# Reading a nanobody interface, one mutation at a time

The target is a DNA polymerase beta domain protein region from Bacteria, and the binder is a nanobody. Residues are numbered sequentially along each chain shown, not by an antibody numbering scheme.

Target sequence: MDRQGVLDLLDAHRDRLDEFAVKALFLFGSVARDEARSDSDVDFLVEFDRPVGLFTLLGLKAYLEELLGCSVDVGTPSSLRPHLRERVLREAVRAI

Starting nanobody sequence: EVQLVESGGGLVQAGGSLRLSCVASGIAFLSIGMAWYRQPPGNERDWVATITNLATAYADSVKGRFTVSRDNAKNTLYLQMNSLEPEDTATYYCWDKRRKIWGQGTLVTVSS

The predicted pose of the binder on its target:
Amino acid sequence: MDRQGVLDLLDAHRDRLDEFAVKALFLFGSVARDEARSDSDVDFLVEFDRPVGLFTLLGLKAYLEELLGCSVDVGTPSSLRPHLRERVLREAVRAI
Amino acid sequence: EVQLVESGGGLVQAGGSLRLSCVASGIAFLSIGMAWYRQPPGNERDWVATITNLATAYADSVKGRFTVSRDNAKNTLYLQMNSLEPEDTATYYCWDKRRKIWGQGTLVTVSS
């Protein structure tokens, strides 16, 4: 699935993402660069609109995996190491 | 051993329709995520469509013309292709996104 395919699916399912307290969701990595292969994982950064526990993050990951049909990685901007944060935010594409 | 076998390819005139099938064997059920890819002559494999338990998605070049569907009871993935264009000429492959397995491919040729 290419970048636009991922963006279209996420846009069509905004209401479910809101139920996970998602304020913003960003693509990064190979899908965001439009370099995804058939076996690529999908990498996300999430901002929540309120503090959430581990179960919410794991639930969001499972939902995104079911929605996209492949493995996803979900992290928060605060979990990025500083030197990776600049590069990731520069290439990130806003999906929500 | 899991195997995917595509069928339904052939020669068709521009504006015509074809329905492709992909039958999975050696498993109890299709993966949550299944996809169609195509390889035009002399080119790389391009994504065509994805189906999951929750949604379908399409490449811009096929939106409104192609429909992906599946029958889990038959372990079969389908691609309905309408309004075919010569640019749709390719070998079509089904892809199991979780198991990372390709089918053998079925050739579709669209004549002008």

Every structure and every binding outcome described here was computed by a prediction model; none was measured in a laboratory.

## L54K

The predicted effect of L54K on binding, judged against the starting design, was a reduction. L54 sits in CDR2, the binder's second variable loop, where it rested against the target's Y63, E66 and L67. The modelled lysine touched the same residues, so the contacts alone don't explain the drop. A likely reason is that lysine's charge is costlier to bury beside Y63 and L67 than leucine's greasy side chain. The starting design remained the best design so far.

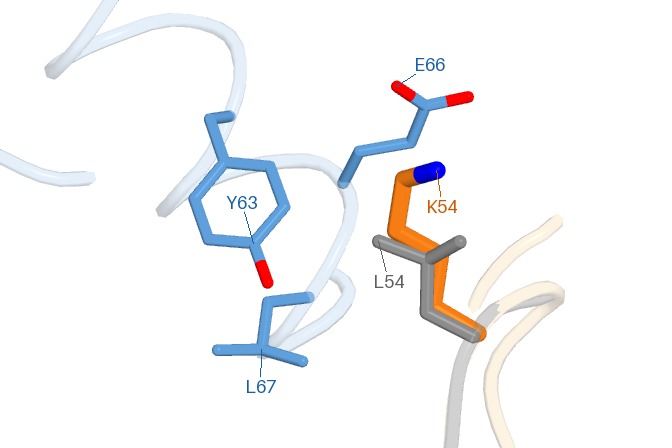
L54K on the binder, with the old side chain in gray, the new one in orange and target residues Y63, E66 and L67 in blue. These views use one predicted model apiece and draw its polar contacts as dashes; the text counts only contacts that most of the models share.

## G33Y + T50L

Relative to the best design so far, G33Y + T50L was predicted to disfavor complex formation strongly. G33, in CDR1, made only slight contact with the target's G69, while T50, in CDR2, touched M1. With both mutations in place, the model no longer gave a trustworthy placement of the nanobody, so there were no new contacts to read. Both replacements are much bulkier than the originals, and crowding is a plausible cause, but the pair can't show which one mattered. The starting design was kept.

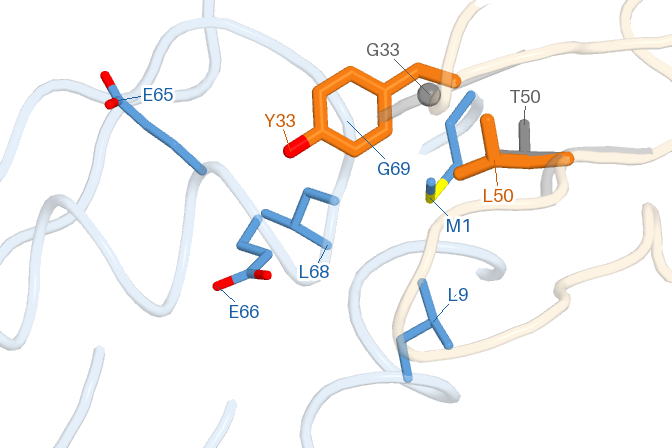
G33Y and T50L on the binder, near target residues M1, L9, E65, E66, L68 and G69.

## T52V + K97D

For the T52V + K97D variant, we'd expect binding to be far weaker than the best design's. In CDR2, the side chain of T52 hydrogen-bonded to the backbone of the target's E66 and L67 and also lay against L67 and L68. In CDR3, K97 touched G69 and C70. The variant's complex could not be modelled reliably. Valine is close to threonine in size but has no hydroxyl, and aspartate reverses lysine's charge. Either change could have hurt, and this design doesn't separate them. The starting design still led.

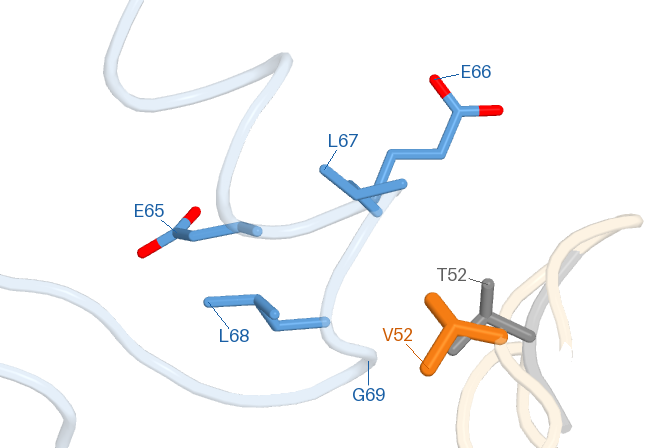
T52V laid onto the earlier design's pose, near target residues E65, E66, L67, L68 and G69.

## T52Y + A55L

Taken as a pair, T52Y + A55L was predicted to disfavor binding by a wide margin. Both positions are in CDR2: T52 held the backbone of E66 and L67, and the small A55 touched the target's L9. The model lost its grip on the complex once both were changed. Tyrosine and leucine are each larger than what they replaced, so a lack of room is a reasonable guess, though it can't be assigned to one position. The starting design carried forward again.

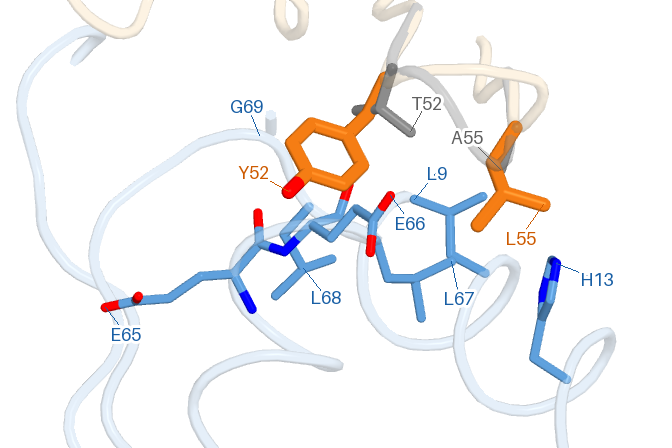
T52Y and A55L laid onto the earlier design's pose, near target residues L9, H13, E65, E66, L67, L68 and G69.

## T50G

The predicted effect of T50G on binding, judged against the best design so far, was a large reduction. This mutation came alone, so the result belongs to position 50. T50 touched M1, at the very start of the target chain. Glycine has no side chain to offer there, and the model no longer settled on a dependable complex. The lost side chain probably matters, although one modest contact seems a small cause for so large a predicted effect. The starting design stayed in place.

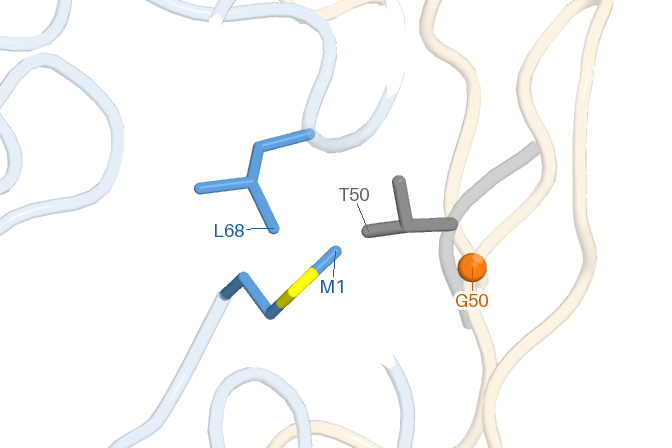
T50G on the binder, near target residues M1 and L68.

## F29S + R98W

Relative to the best design so far, F29S + R98W was predicted to favor complex formation with the target. F29, in CDR1, had no steady contact with the target, and neither did its serine replacement. R98, in CDR3, had only grazed G69 and C70, whereas W98 lay against E65, C70 and S71. A broad aromatic side chain can cover more surface, which may explain part of the gain.

Other contacts shifted too. I32 and T52 now touched G69, and N53 hydrogen-bonded to E66, while W47 lost its contact with G5. D60 no longer sat close to the like-charged D8. The new contacts at position 98 are suggestive, but the mutations were never separated, so neither can claim the credit. This design became the new best, and both mutations were carried forward.

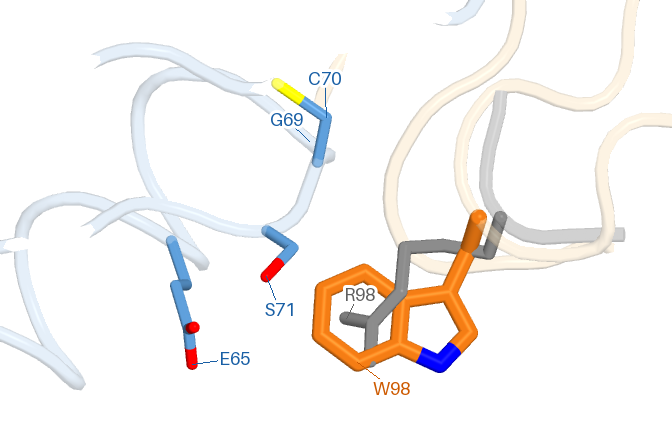
R98W on the binder, near target residues E65, G69, C70 and S71.

## T50I + L54S

For the T50I + L54S variant, we'd expect binding to be far weaker than that of the best design so far. T50 still touched M1, and L54 still covered Y63, E66 and L67. Neither replacement could be placed against the target with any confidence. Serine is smaller and more polar than leucine, so it probably suits the greasy parts of that patch less well. Isoleucine is bulkier than threonine and lacks its hydroxyl. How much each contributed is unknown. The F29S + R98W design was kept.

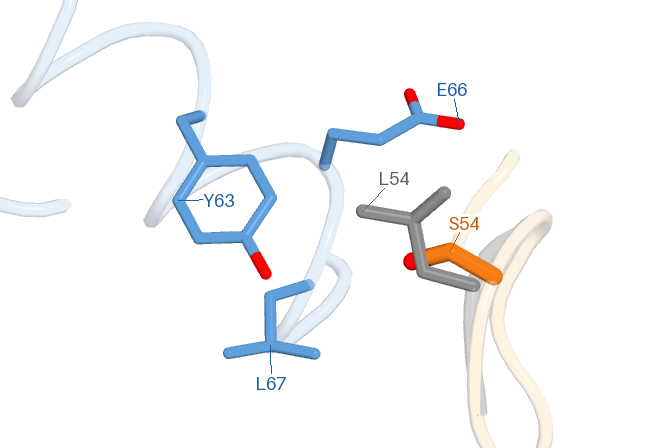
L54S on the binder, near target residues Y63, E66 and L67.

## T52V

Taken on its own, T52V was predicted to disfavor binding strongly. In the best design so far, T52's side chain hydrogen-bonded to the backbone of E66 and L67 and touched L67, L68 and G69. Valine keeps a similar size but cannot form those hydrogen bonds through its side chain. The model then failed to give a reliable complex. Since nothing else changed, the loss of threonine's hydroxyl is the likeliest reason. The best design so far was unchanged.

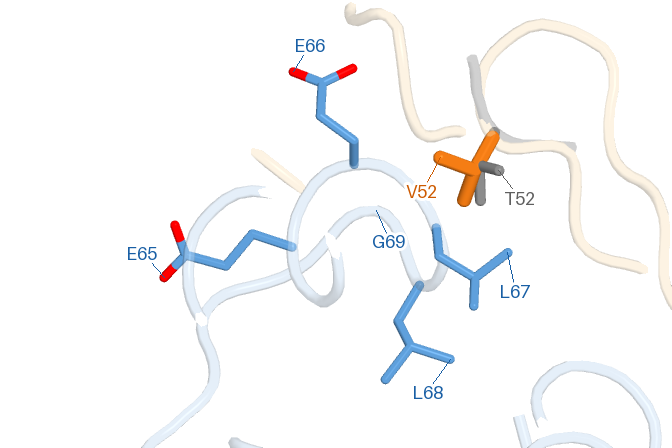
T52V laid onto the earlier design's pose, near target residues E65, E66, L67, L68 and G69.

## I32T + G33K

The predicted effect of I32T + G33K on binding, judged against the best design so far, was a large reduction. These CDR1 neighbors both faced the target's G69: I32 rested against it and G33 made slight contact. The changed loop left the model without a dependable complex. Lysine adds a long, charged side chain where there had been none, which may have been hard to fit. The smaller, more polar threonine can't be judged from this pair. The F29S + R98W design continued as the best.

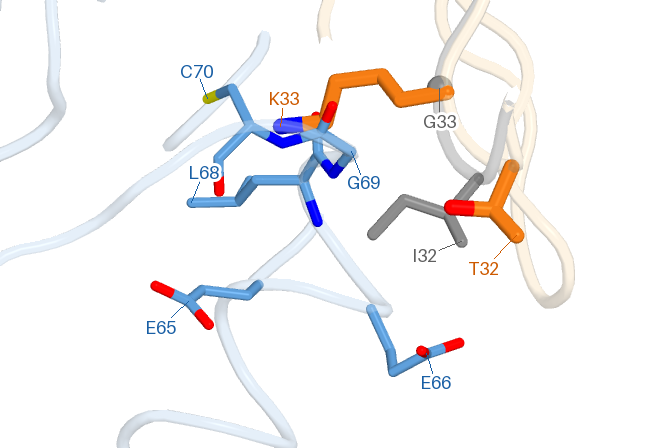
I32T and G33K laid onto the earlier design's pose, near target residues E65, E66, L68, G69 and C70.

## L54K + K100R

Relative to the best design so far, L54K + K100R was predicted to disfavor complex formation strongly. K54 covered the same Y63, E66 and L67 as leucine had. In CDR3, R100 kept its predecessor's contact with D39 and the hydrogen bond to its backbone, and added a salt bridge with D41.

Elsewhere, T52 lost its hydrogen bond to the backbone of E66, N53 lost its own to E66, and A55 no longer touched L9, though W47 regained G5. An extra salt bridge evidently did not rescue this model. Lysine's charge at position 54 may again have been the burden, but the arginine's own effect remains unknown. The best design so far stood.

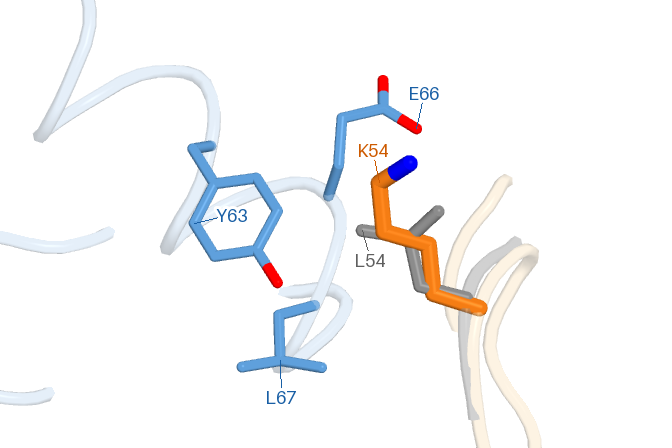
L54K on the binder, near target residues Y63, E66 and L67.

## W95S + W98N

For the W95S + W98N variant, we'd expect binding to be far weaker than that of the best design so far. Both tryptophans are in CDR3. W95 hydrogen-bonded through its side chain to the backbone of S38 and lay against S38 and D39; W98 covered E65, C70 and S71. In their place, S95 only grazed S38 and N98 only grazed G69.

I32, N53 and A55 also lost their contacts with G69, E66 and L9, respectively. Swapping two large aromatic side chains for small polar ones plausibly gave up too much surface, although the share owed to each is unclear. The best design so far was retained.

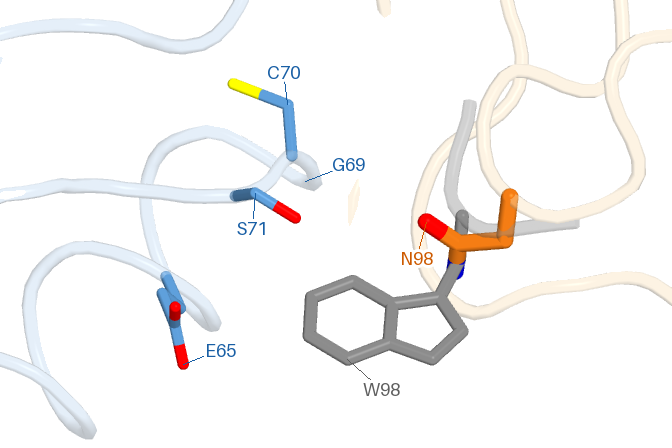
W98N on the binder, near target residues E65, G69, C70 and S71.

## G33L + L54Q

Taken as a pair, G33L + L54Q was predicted to disfavor binding by a wide margin. G33 had slight contact with G69, while L54 covered Y63, E66 and L67. The model could not place either new side chain reliably. Leucine adds bulk at a position that had no side chain, and glutamine brings polarity to a spot held by a greasy one. Both are plausible problems, and the pair leaves them entangled. The F29S + R98W design remained the one to beat.

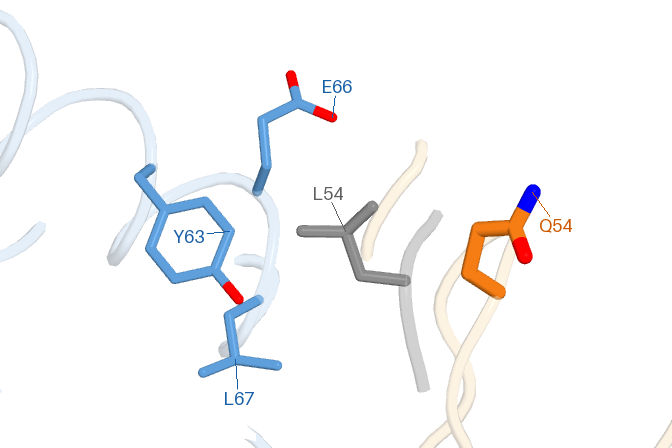
L54Q laid onto the earlier design's pose, near target residues Y63, E66 and L67.

## N53E + A55P

The predicted effect of N53E + A55P on binding, judged against the best design so far, was a large reduction. In CDR2, N53 hydrogen-bonded to the target's E66, and A55 touched L9. No trustworthy complex emerged after the change. Glutamate would bring a negative charge toward the equally negative E66, a likely source of repulsion, while proline can stiffen a loop. Which of these mattered more can't be told. The best design so far carried on unaltered.

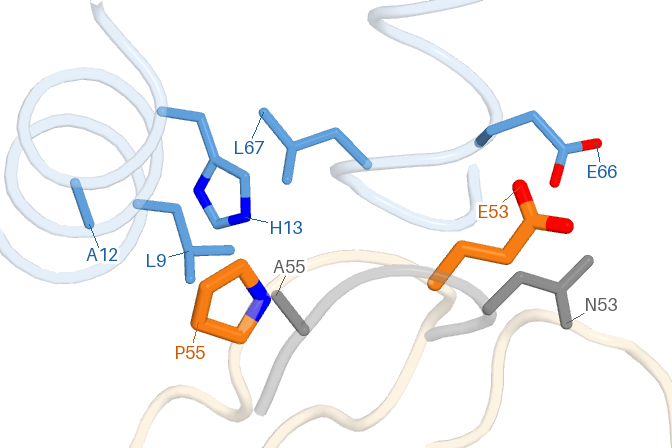
N53E and A55P laid onto the earlier design's pose, near target residues L9, A12, H13, E66 and L67.

## I32G

Relative to the best design so far, I32G was predicted to favor complex formation with the target, and by a large margin. I32 had rested against G69 from CDR1; glycine left only a slight touch. Meanwhile W98's side chain gained a hydrogen bond to the backbone of G69, and W47 again reached G5.

Not every change looked helpful: N53 lost its hydrogen bond to E66, and D60 was back near the like-charged D8. Removing a bulky side chain may have let W98 engage G69 better, but the contacts don't fully account for so large a gain. I32G joined F29S and R98W in the new best design.

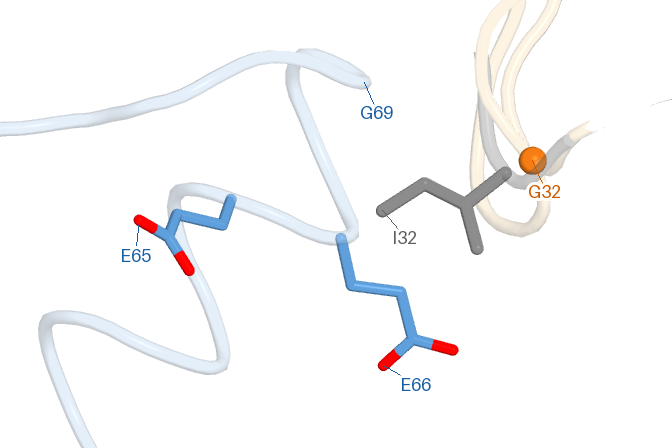
I32G on the binder, near target residues E65, E66 and G69.

## G33S

For the G33S variant, we'd expect binding to be far weaker than that of the best design so far. At first glance the contacts looked richer: the serine side chain lay against G69 and hydrogen-bonded to its backbone. But W98 lost both its hydrogen bond to the G69 backbone and its contact with E65, and K97 moved off G69 to hydrogen-bond with the backbone of S38 and S40. Even a small side chain at 33 seems to compete for space around G69. The I32G design was kept.

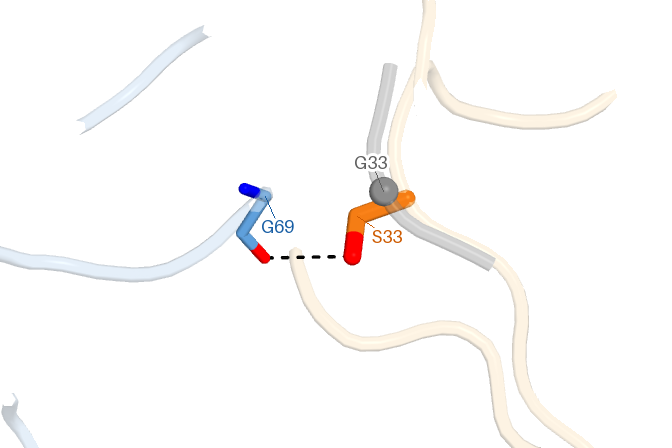
G33S on the binder, near target residue G69.

## N53L + L54V

Taken as a pair, N53L + L54V was predicted to disfavor binding. N53 had only slight contact with E66 by this stage, and L53 had none that held. V54 still touched E66 and L67 but no longer reached Y63, as might be expected of a shorter side chain. T52 also lost its hydrogen bond to the backbone of E66, and A55 its contact with L9. The reduced coverage at 54 may be part of the story, but the two mutations were not separated. The best design so far was unchanged.

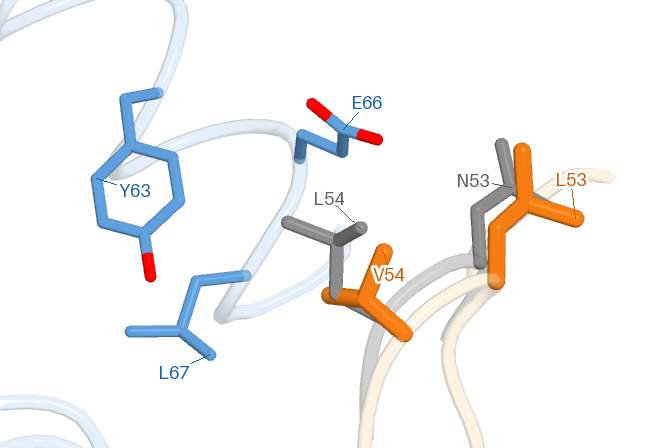
N53L and L54V on the binder, near target residues Y63, E66 and L67.

## G33D

The predicted effect of G33D on binding, judged against the best design so far, was a large reduction. G33 made its usual slight contact with G69. Aspartate added both a side chain and a negative charge, and the model could no longer place the complex dependably. The target's E65 and E66 lie close by in sequence, so repulsion may add to the problem of space. The I32G design held its place.

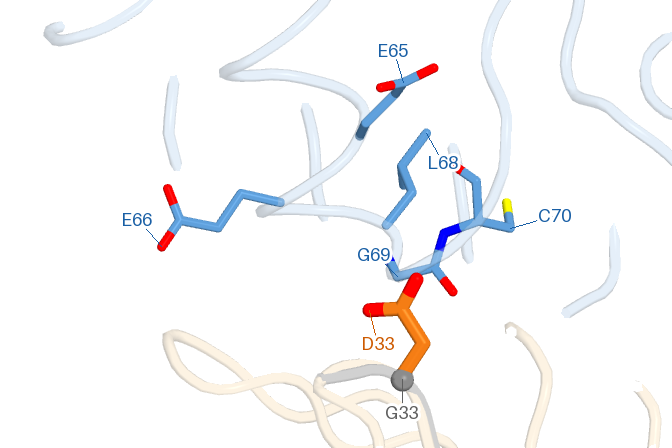
G33D laid onto the earlier design's pose, near target residues E65, E66, L68, G69 and C70.

## L54M

Taken on its own, L54M was predicted to be binding-neutral. Methionine, also greasy and of similar size, covered the same Y63, E66 and L67. T52 lost its hydrogen bond to the backbone of E66 and A55 its contact with L9, yet the predicted outcome barely moved. Those losses also appeared with N53L + L54V, so they are unlikely to explain that design's weaker prediction by themselves. With no gain predicted, leucine stayed in the best design so far.

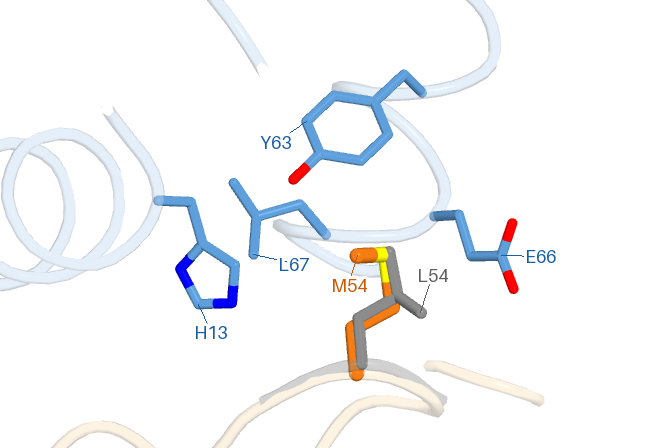
L54M on the binder, near target residues H13, Y63, E66 and L67.

## T52L + W95Y

Relative to the best design so far, T52L + W95Y was predicted to disfavor complex formation strongly. T52 held the backbone of E66 and L67, and W95 held that of S38 while lying against S38 and D39. Neither replacement had a reliable modelled position. Leucine cannot make threonine's side-chain hydrogen bonds, which probably hurt; tyrosine's part is unresolved. The best design so far was left as it stood.

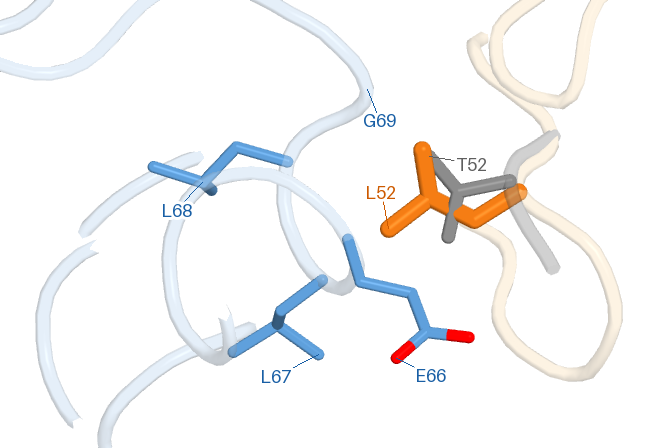
T52L laid onto the earlier design's pose, near target residues E66, L67, L68 and G69.

## The final design

The best design overall was the starting nanobody with F29S, R98W and I32G. Its binding was predicted to be far stronger than the starting design's.

Final nanobody sequence: EVQLVESGGGLVQAGGSLRLSCVASGIASLSGGMAWYRQPPGNERDWVATITNLATAYADSVKGRFTVSRDNAKNTLYLQMNSLEPEDTATYYCWDKWRKIWGQGTLVTVSS

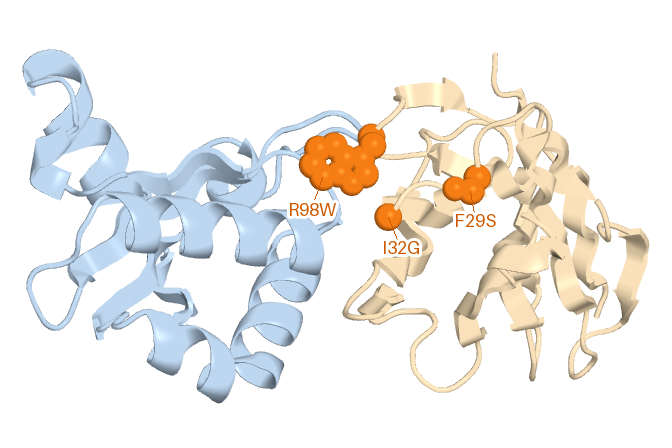
The whole final complex, with the target in pale blue, the binder in pale orange and the side chains that differ from the start as orange spheres.

## What this target wants from a binder

The predictions favor a CDR2 that fits the target's helix around Y63 to L68 closely. Position 52 needs a small side chain that can hydrogen-bond to the backbone of E66 and L67; threonine does this, and valine alone was predicted to be far worse. Position 54 favors a greasy side chain of leucine's or methionine's size, while lysine was predicted to weaken binding. Threonine at 50 is worth keeping, since glycine alone was predicted to be very costly. The alternatives at 53 and 55 were tested only in combinations, so advice there is tentative.

Around the G69 to S71 loop, the predictions favor a slim CDR1 beside a broad CDR3. Glycine at 32 brought a large predicted gain, and glycine at 33 looks close to essential: serine and aspartate each failed there alone. Tryptophan at 98 covers this loop, though its arrival was coupled to F29S. Tryptophan at 95 reaches S38 and D39, but its replacements were also never tested alone.

The binder's framework adds contacts that were not tested, including W47 against M1, D2 and G5, and a salt bridge from K63 to D8. That acidic D8 suits a positive partner, and the nearby D60 is a possible weak point. Above all, the predictions warn against adding side chains at 33, placing charge at 54, or giving up the hydrogen-bonding side chain at 52.